The binder, an antibody Fv, covered a surface of strands, helices and connecting loops on a DUF4177 domain-containing protein from Rhodobacterales. Exposed leucine, valine, isoleucine and proline side chains lay among charged and polar ones across this site.

Target sequence: MTTITYKVLPAPARARKIKGGGTAEDRFADTLSEVLNTQAQDGWEFLRAETLPSEERAGLTGTRNVFRTMLVFRRAIDISEDQATREALRLLEDRS

Starting Fv: VH: EVQLEESGGGLVTPGGSLRLSCAASGYDLDPSEMSWVRQTPEKRLEWVAFIIILVDYESYPDTVKGRFTISRDDAKNTLYLQMSSLQSEDTAMYYCTRERGSVQAYWGRGTTLTVSS VL: QAVVTQESALTTSPGETVTLTCRSSTGAITVAHDANWVQEKPDHLFTGLIGATSIRMAGVPVRFSGSLIGGKAALTITGAQTEDEAIYFCALQHFFKWVFGGGTKLTVL

Modelled complex:
């Protein structure tokens, strides 16, 4: 049985520094790529970026919309009811 | 290859402040997911801070929110836990951890904080 | 906040299969809880074993497996070895916050 879960992260707000330089565009692309590739190492598939309004306090009495860019990932986890699971259940019942 | 070394623990009186350090070697902190986890004298594990480096995301349990701050220094490849308003319940061995697959896969050897009058 | 409950102690023998459980006070554990398992050996030696319910971390022996059984997270050691004598903690995660169980002391005689 395969179950889907989701993970949402804020997008990086600034590029990390790279040795040897590059344009600001190059540095930011590298930063974003590293975030995405690191998530992929743990099985998180990137779906899309979303820019969404978030209502937040402004001063003592007001509010304003802050737009936040979020990265949305998903991961499929396979949970099988196999022989090991049934054996584990049987062992637990023997303890009761 | 991943090695984490905590330092900065010690004896502090209630209400005091202390900063713990975690030096990482064998990898860059970016874009790591890292935590501080403590083990109390009763041997309970308690998660106390989490950071996702590069995206500036942090989280804390309510028990320490507002008192503890996780941060980093990329130039030193070091993670910090700034603690203030310390209470006796904060007495514990503090570990930094690197998460993989949502588990604290790599742990340091810990540093001890004692909060006592 | 959820209370995560584990057996306080279990005893097994070399070569036997043993299962440790992890239960949440708020209800059944699902894959969304990202149940995970950490081993503590003497001198405060902690190692992550299982994340995302069932995924073994690199270098973890295949005799360790994670599953969901009857609304509980389970860690099964198939063919226990004497070096598996340790304390095992489970944790549940929700929105980048973790709650640990009290730990199970496993004795292998």
């Amino acid at each position: 049985m395969t179950t889907i879960t989701y993970k949402v992260l804020p997008a990086p707000a600034r590029a990390r520094k790279i040795k040897g330089g590059g344009t600001a565009e190059d540095r930011f692309a590298d930063t974003l790529s590293e975030v995405l590739n690191t998530q992929a190492q743990d099985g998180w598939e990137f779906l899309r970026a979303e820019t969404l309004p978030s209502e937040e306090r402004a001063g003592l009495t007001g509010t304003r919309n802050v737009f936040r860019t979020m990265l949305v990932f998903r991961r499929a986890i396979d949970i099988s009811e196999d022989q090991a699971t049934r054996e584990a259940l049987r062992l637990l019942e023997d303890r009761s | 290859e991943v090695q984490l070394e905590e330092s900065g623990g010690g004896l502090v009186t209630p209400g005091g402040s202390l900063r713990l350090s975690c030096a990482a070697s064998g990898y860059d902190l970016d874009p790591s997911e890292m935590s501080w986890v403590r083990q109390t004298p009763e041997k309970r594990l308690e998660w106390v801070a989490f950071i996702i480096i590069l995206v500036d995301y942090e989280s804390y349990p309510d028990t320490v929110k507002g008192r503890f701050t996780i941060s980093r220094d990329d130039a030193k490849n070091t993670l910090y836990l700034q603690m203030s308003s310390l209470q006796s319940e904060d007495t514990a061995m503090y570990y930094c951890t690197r998460e993989r697959g949502s588990v604290q896969a790599y742990w340091g050897r810990g540093t001890t904080l004692t909060v006592s009058s | 906040q959820a209370v995560v409950t584990q057996e306080s102690a279990l005893t097994t023998s070399p070569g036997e299969t043993v299962t440790l459980t992890c239960r949440s006070s708020t209800g059944a554990i699902t894959v969304a809880h990202d149940a995970n398992w950490v081993q503590e050996k003497p001198d405060h030696l902690f190692t992550g074993l299982i994340g995302a319910t069932s995924i073994r971390m690199a270098g973890v022996p295949v005799r360790f497996s994670g599953s969901l059984i009857g609304g509980k997270a389970a860690l099964t050691i198939t063919g226990a070895q004497t070096e598996d004598e340790a304390i095992y903690f489970c944790a549940l995660q929700h929105f980048f916050k973790w709650v640990f169980g009290g730990g199970t002391k496993l004795t292998v005689l």

The structures and all effects on binding came from a structure prediction model, so they are presumably sensible estimates but were never measured. Binder residues are marked HC (heavy chain) or LC (light chain), and numbering runs sequentially along each chain instead of following an antibody scheme. Each variant was built on and compared with the parent sequence, meaning the best design up to that point.

## Variant 1: HC I52Y/Y57L

In CDR-H2, HC I52 only grazed target L9, and HC Y57 rested against target P10. With HC I52Y/Y57L, predicted affinity was higher, and this variant became the parent sequence. HC Y52 packed against target L9 and hydrogen-bonded to target Q39, whereas HC L57 lay at the fringe of target L9 and P10. A tyrosine's ring and hydroxyl plausibly suit neighboring nonpolar and polar partners, although this variant did not separate the two mutations.

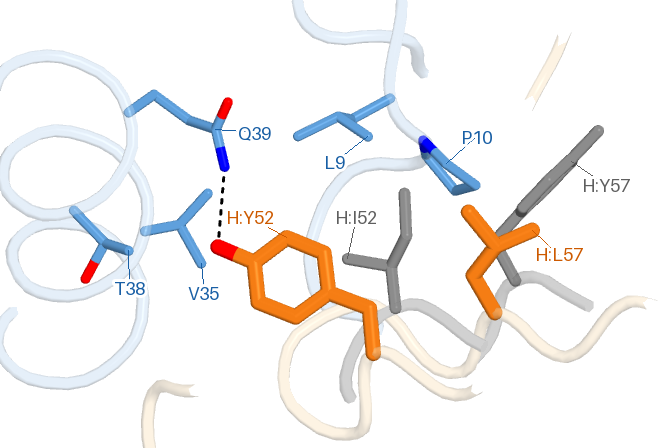
HC I52Y/Y57L near target L9, P10 and Q39, with old side chains in gray, new ones in orange and target residues in blue. Dashes in these pictures mark polar contacts in a single prediction; some don't hold up in repeat predictions, and the text doesn't count them.

## Variant 2: HC Y52G

HC Y52G removed the side chain that met target L9 and Q39. The variant scored far below the parent sequence. The model could not place it on the target with confidence, so its contacts were unknown. Losing both the packing and the hydrogen bond was the likely cause, and glycine may also have loosened the loop.

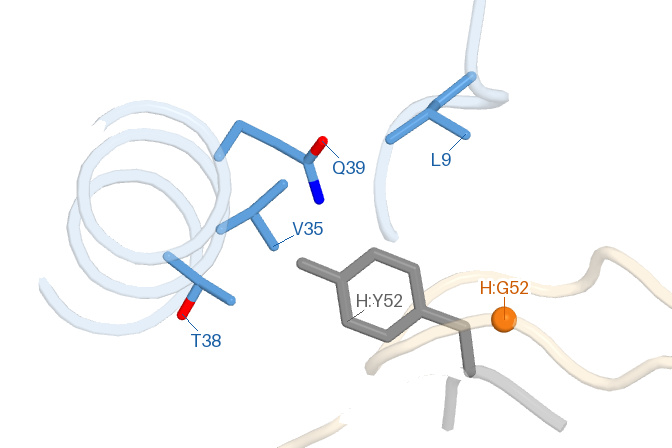
HC Y52G with target L9, V35, T38 and Q39.

## Variant 3: HC I53Y/L54E

Further along CDR-H2, HC I53 lay against target R16, and HC L54 against target R16, E34 and V35. HC I53Y/L54E left predicted affinity about the same and was not kept. HC Y53 still met target R16, while HC E54 contacted target R16, T31 and V35 but brought its negative charge near target E34. Glutamate's methylene groups may have supplied enough of the leucine's packing to offset that repulsion.

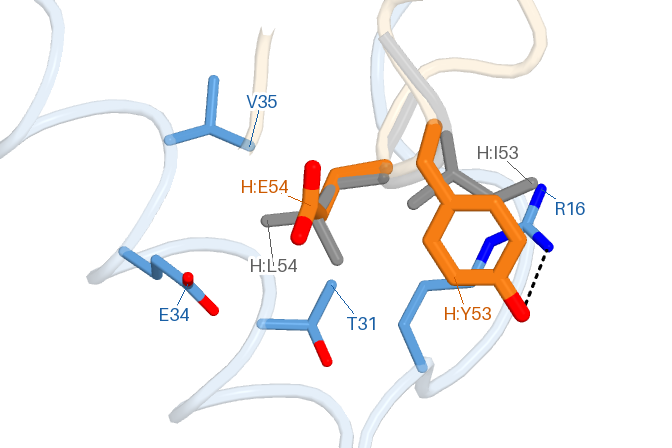
HC I53Y/L54E beside target R16, T31, E34 and V35.

## Variant 4: HC Y52W/LC F96G

This variant enlarged HC Y52, the partner of target L9 and Q39, and removed the CDR-L3 ring of LC F96, which covered target K7 and L9. It was predicted to bind far more weakly. No reliable arrangement of the complex emerged. Tryptophan may have been too bulky, or the glycine may have left a gap over target L9; either or both could have been responsible.

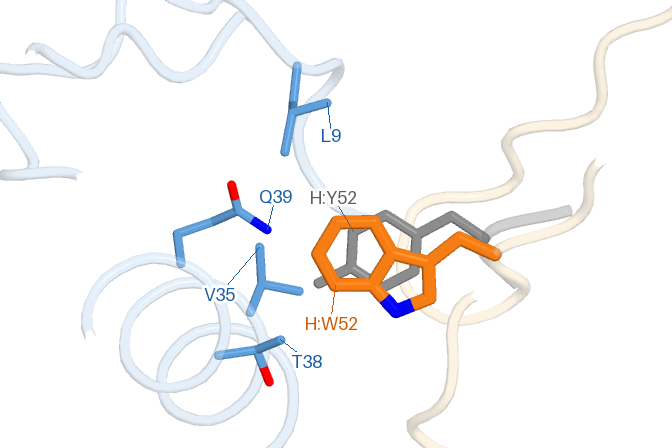
HC Y52W with target L9, V35, T38 and Q39.

## Variant 5: HC G101F

HC G101F added an aromatic ring in CDR-H3, where the glycine had hydrogen-bonded to target D42 through its backbone. The variant was superior by the score and became the parent sequence, now carrying HC I52Y/Y57L/G101F. HC F101 kept the backbone bond and also packed against target D42. Next door, HC R100 gained a hydrogen bond to the backbone of target Q41, though the LC framework lost contacts with target E87 and A88. The ring probably buried more surface, and replacing glycine may have steadied the loop.

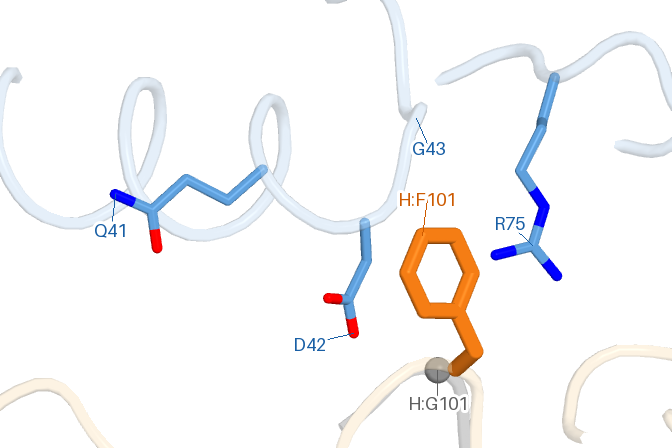
HC G101F next to target Q41, D42, G43 and R75.

## Variant 6: LC H94S

LC H94S shortened a CDR-L3 residue that had no lasting contact with the target. It scored level with the parent sequence and was set aside. The serine did not engage the target either, which probably explains why the exchange mattered so little.

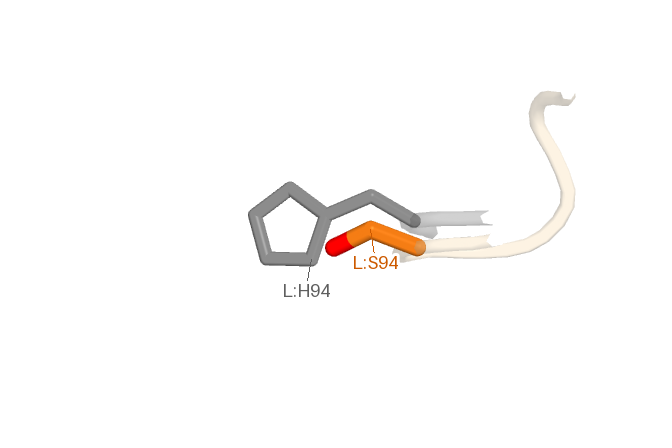
LC H94S, with no target residue near enough to be drawn.

## Variant 7: HC L54D/LC F96Q

Polar side chains replaced two nonpolar ones: HC L54, which contacted target R16, E34 and V35, and LC F96, which lay on target K7 and L9. Predicted affinity was lower. HC D54 kept touching target V35 and formed a salt bridge with target R16, but sat near the like charge of target E34. LC Q96 only brushed target K7, and HC E33 lost its hydrogen bond to target Q39. The new salt bridge apparently did not make up for the repulsion and lost contacts, though each mutation's share was unclear.

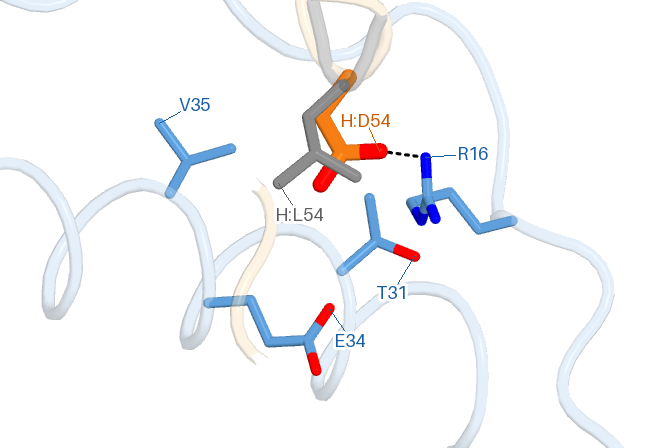
HC L54D among target R16, T31, E34 and V35.

## Variant 8: LC D34E

LC D34E lengthened the CDR-L1 acid that formed a salt bridge with target R75. The variant was predicted to bind about as tightly as the parent sequence, which stayed in place. LC E34 made the same bridge, suggesting that the flexible arginine could accommodate an acid of either length.

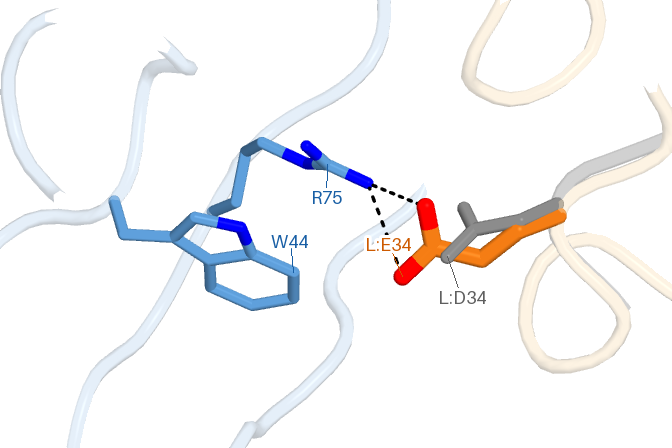
LC D34E with target W44 and R75.

## Variant 9: LC A32R/F96Y

LC A32 in CDR-L1 made only marginal contact with target T5, while LC F96 covered target K7 and L9. LC A32R/F96Y was equivalent by the score and was not adopted. LC R32 remained marginal. LC Y96 stayed on target L9 and hydrogen-bonded to target K7, but HC E33 lost its salt bridge to that lysine, so one polar interaction may simply have replaced another.

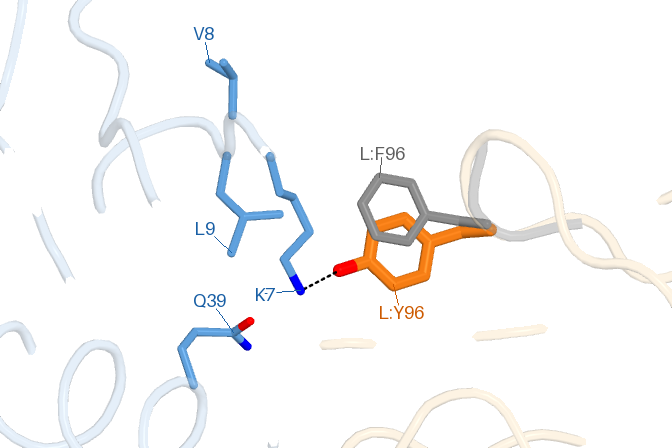
LC F96Y near target K7, V8, L9 and Q39.

## Variant 10: LC V31T/S54I

LC V31 nestled among target T3, T5, I77 and I79, and LC S54 in CDR-L2 hydrogen-bonded to the backbone of target D78. Predicted affinity was essentially unchanged by LC V31T/S54I, and the parent sequence stood. LC T31 retained target T3 and I79, while LC I54 gave up the hydrogen bond and settled against target I77. Nonpolar contact seemed to have shifted between the loops without a net gain.

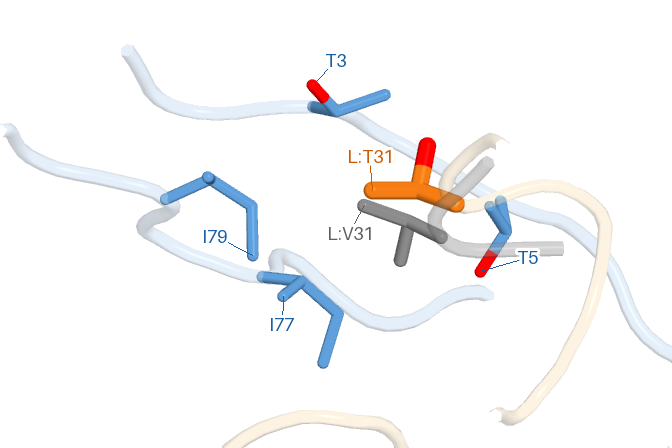
LC V31T among target T3, T5, I77 and I79.

## Variant 11: HC F101Y

HC F101Y put a hydroxyl on the ring that rested against target D42. The variant scored about the same, so phenylalanine stayed. HC Y101 preserved both the packing and the backbone bond to target D42, and added a hydrogen bond to the backbone of target Q41. Such a bond may gain little when both partners could otherwise bond to water.

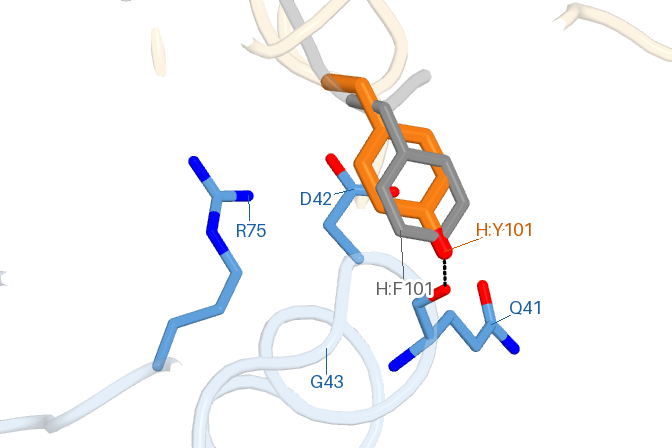
HC F101Y next to target Q41, D42, G43 and R75.

## Variant 12: HC D30I

In CDR-H1, HC D30I replaced an acid that just reached target R16. Predicted affinity held steady, and the mutation was dropped. HC I30 merely grazed target K17, so the position was probably too peripheral for its charge or shape to count.

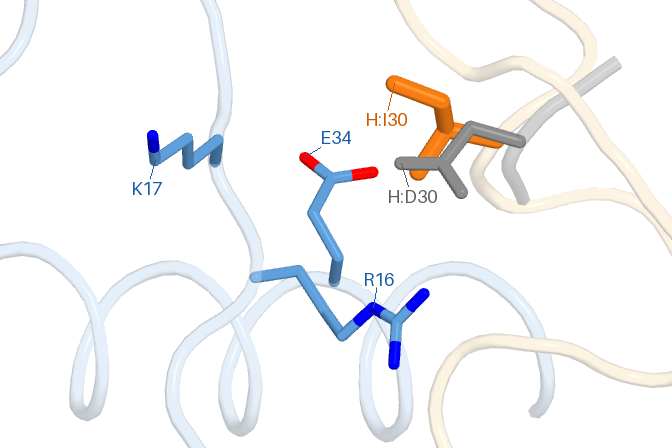
HC D30I near target R16, K17 and E34.

## Variant 13: HC Y52S

HC Y52S kept a hydroxyl but removed the ring from the residue that contacted target L9 and Q39. This variant was inferior by the score. HC S52 made no persistent contact with the target, and HC E33 ended up near the like charge of target D42. As with glycine, the side chain was presumably too short: tyrosine's ring both provided packing and carried the hydroxyl out to its partner.

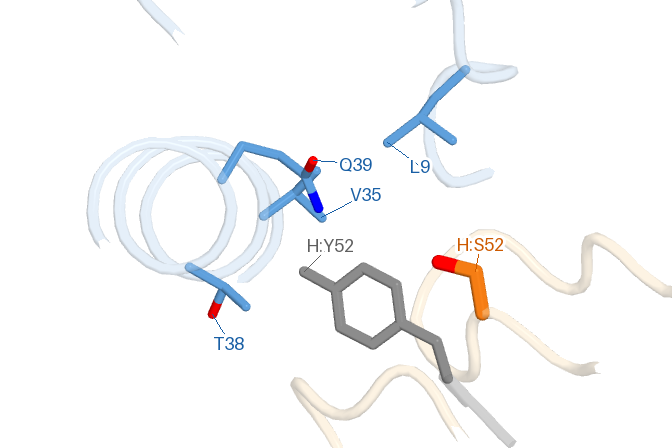
HC Y52S with target L9, V35, T38 and Q39.

## Variant 14: LC S54Y/F96Y

Tyrosines replaced LC S54, which bonded to the backbone of target D78, and LC F96, which lay on target K7 and L9. The variant scored on a par with the parent sequence and was not carried forward. LC Y54 packed against target I77 and I79, while LC Y96 touched target L9 and hydrogen-bonded to target K7. The binder also shifted, separating LC V31 from target I77 and I79, and LC I69 from target L89. Gains and losses apparently balanced.

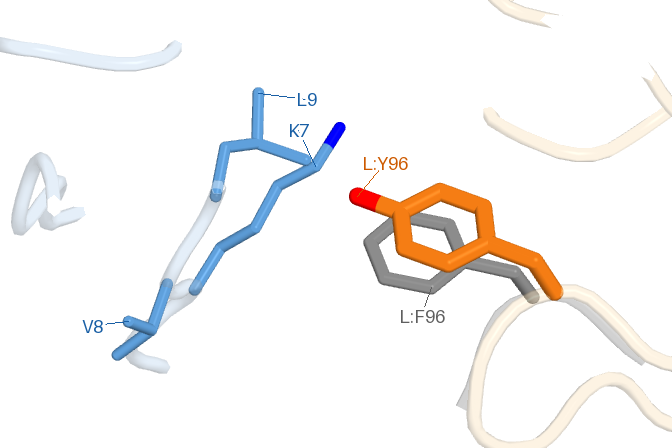
LC F96Y beside target K7, V8 and L9.

## Variant 15: HC L54P

HC L54P put proline in place of the leucine that leaned on target R16, E34 and V35. The variant was predicted to bind more weakly. HC P54 scarcely reached target V35, and neighboring HC V55 lost contact with that valine. Proline probably lacked the necessary reach, and its constrained backbone may have reshaped CDR-H2.

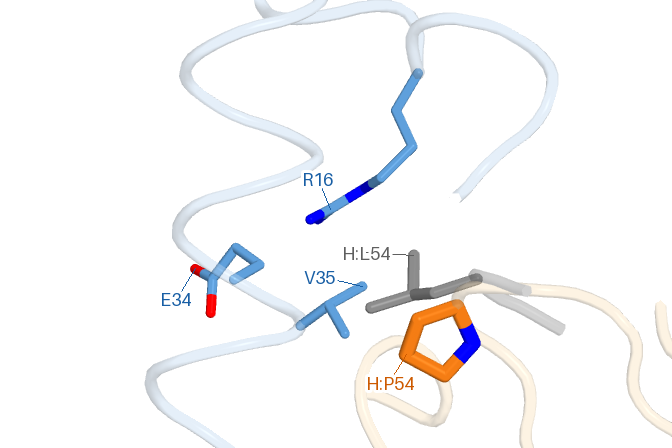
HC L54P with target R16, E34 and V35.

## Variant 16: HC L29I/P31R

In CDR-H1, HC L29 had no consistent target contact, whereas HC P31 sat against target E34. HC L29I/P31R made no appreciable difference to predicted affinity and was not retained. HC I29 stayed out of the interface, and HC R31 added a salt bridge while still packing against target E34. Exposed salt bridges often contribute little, and this one may have been offset by HC R72 coming near the positive charge of target R16.

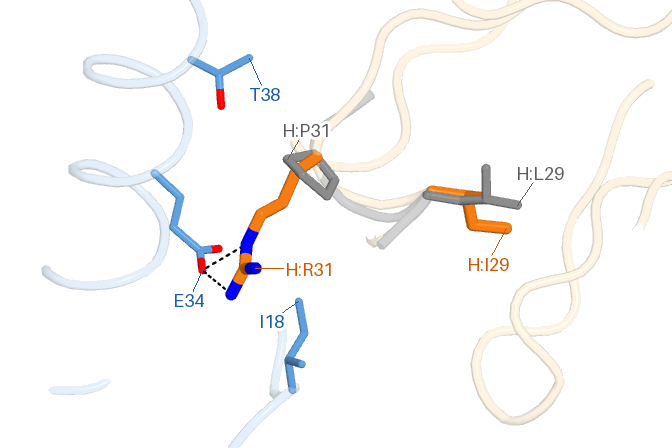
HC L29I/P31R near target I18, E34 and T38.

## Variant 17: LC S54I

LC S54I, now on its own, removed the hydroxyl from the residue bonded to the backbone of target D78. It scored about even with the parent sequence, which was kept. LC I54 again lay against target I77, suggesting that a hydrogen bond and a small nonpolar contact were of similar worth here.

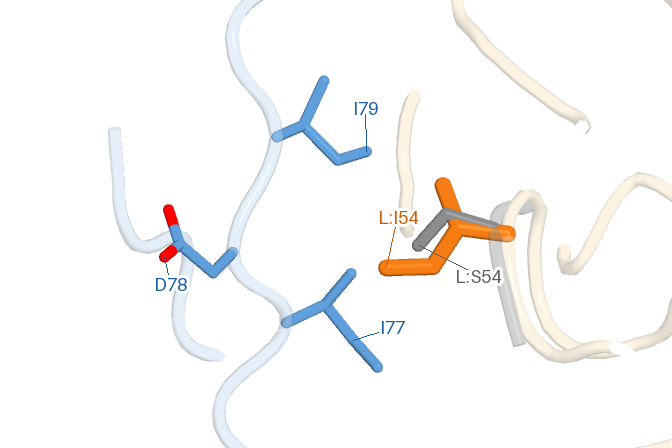
LC S54I beside target I77, D78 and I79.

## Variant 18: HC V55A

HC V55A trimmed the CDR-H2 valine that packed against target P10 and V35. Predicted affinity was lower than for the parent sequence. HC A55 only skimmed target P10, and HC D56 lost its salt bridge with target R14. The branched side chain likely filled a nonpolar space and helped hold the adjacent acid in position.

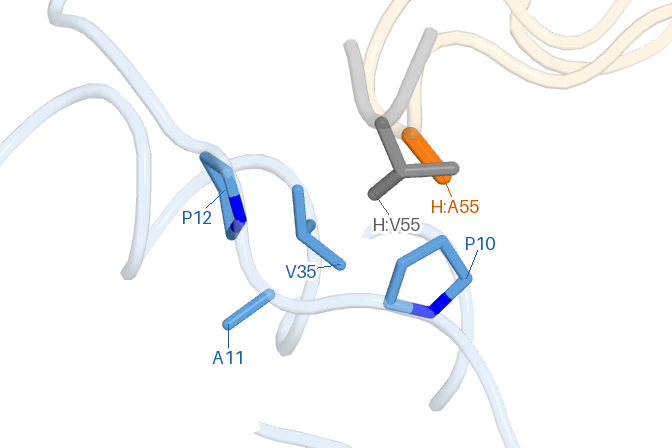
HC V55A among target P10, A11, P12 and V35.

## The resulting design

The best design was variant 5, carrying HC I52Y/Y57L/G101F with an unchanged LC. It scored far above the starting design, and its interface was predicted with moderate confidence.

Final Fv: VH: EVQLEESGGGLVTPGGSLRLSCAASGYDLDPSEMSWVRQTPEKRLEWVAFIYILVDLESYPDTVKGRFTISRDDAKNTLYLQMSSLQSEDTAMYYCTRERFSVQAYWGRGTTLTVSS VL: QAVVTQESALTTSPGETVTLTCRSSTGAITVAHDANWVQEKPDHLFTGLIGATSIRMAGVPVRFSGSLIGGKAALTITGAQTEDEAIYFCALQHFFKWVFGGGTKLTVL

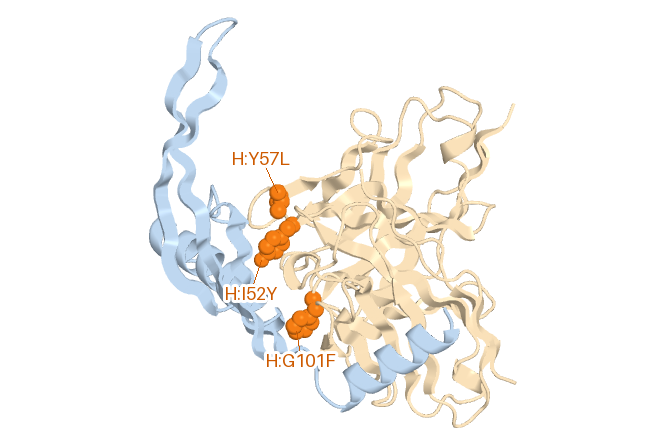
The whole final complex, with the target in pale blue, the binder in pale orange and the side chains of HC I52Y/Y57L/G101F as orange spheres.

The predictions favored a binder that covered the nonpolar patch of target L9, P10 and V35 while satisfying nearby polar groups. That meant tyrosine at HC 52 to span target L9 and Q39, a side chain with leucine's reach at HC 54, and valine's bulk at HC 55. Phenylalanine or tyrosine served at HC 101 against target D42, and apparently also at LC 96 over target L9, although that position was never mutated alone. Salt bridges surrounded this core, including HC E33 to target K7, HC D56 to target R14, HC R100 to target D42, and either acid at LC 34 to target R75.

The predictions disfavored small residues at HC 52 and HC 55, proline at HC 54, and the paired mutations that removed the ring at LC 96. Mutations tried at the margins, in CDR-H1, CDR-L1 and CDR-L2, were tolerated without benefit, and an extra hydrogen bond or salt bridge was no guarantee of higher predicted affinity.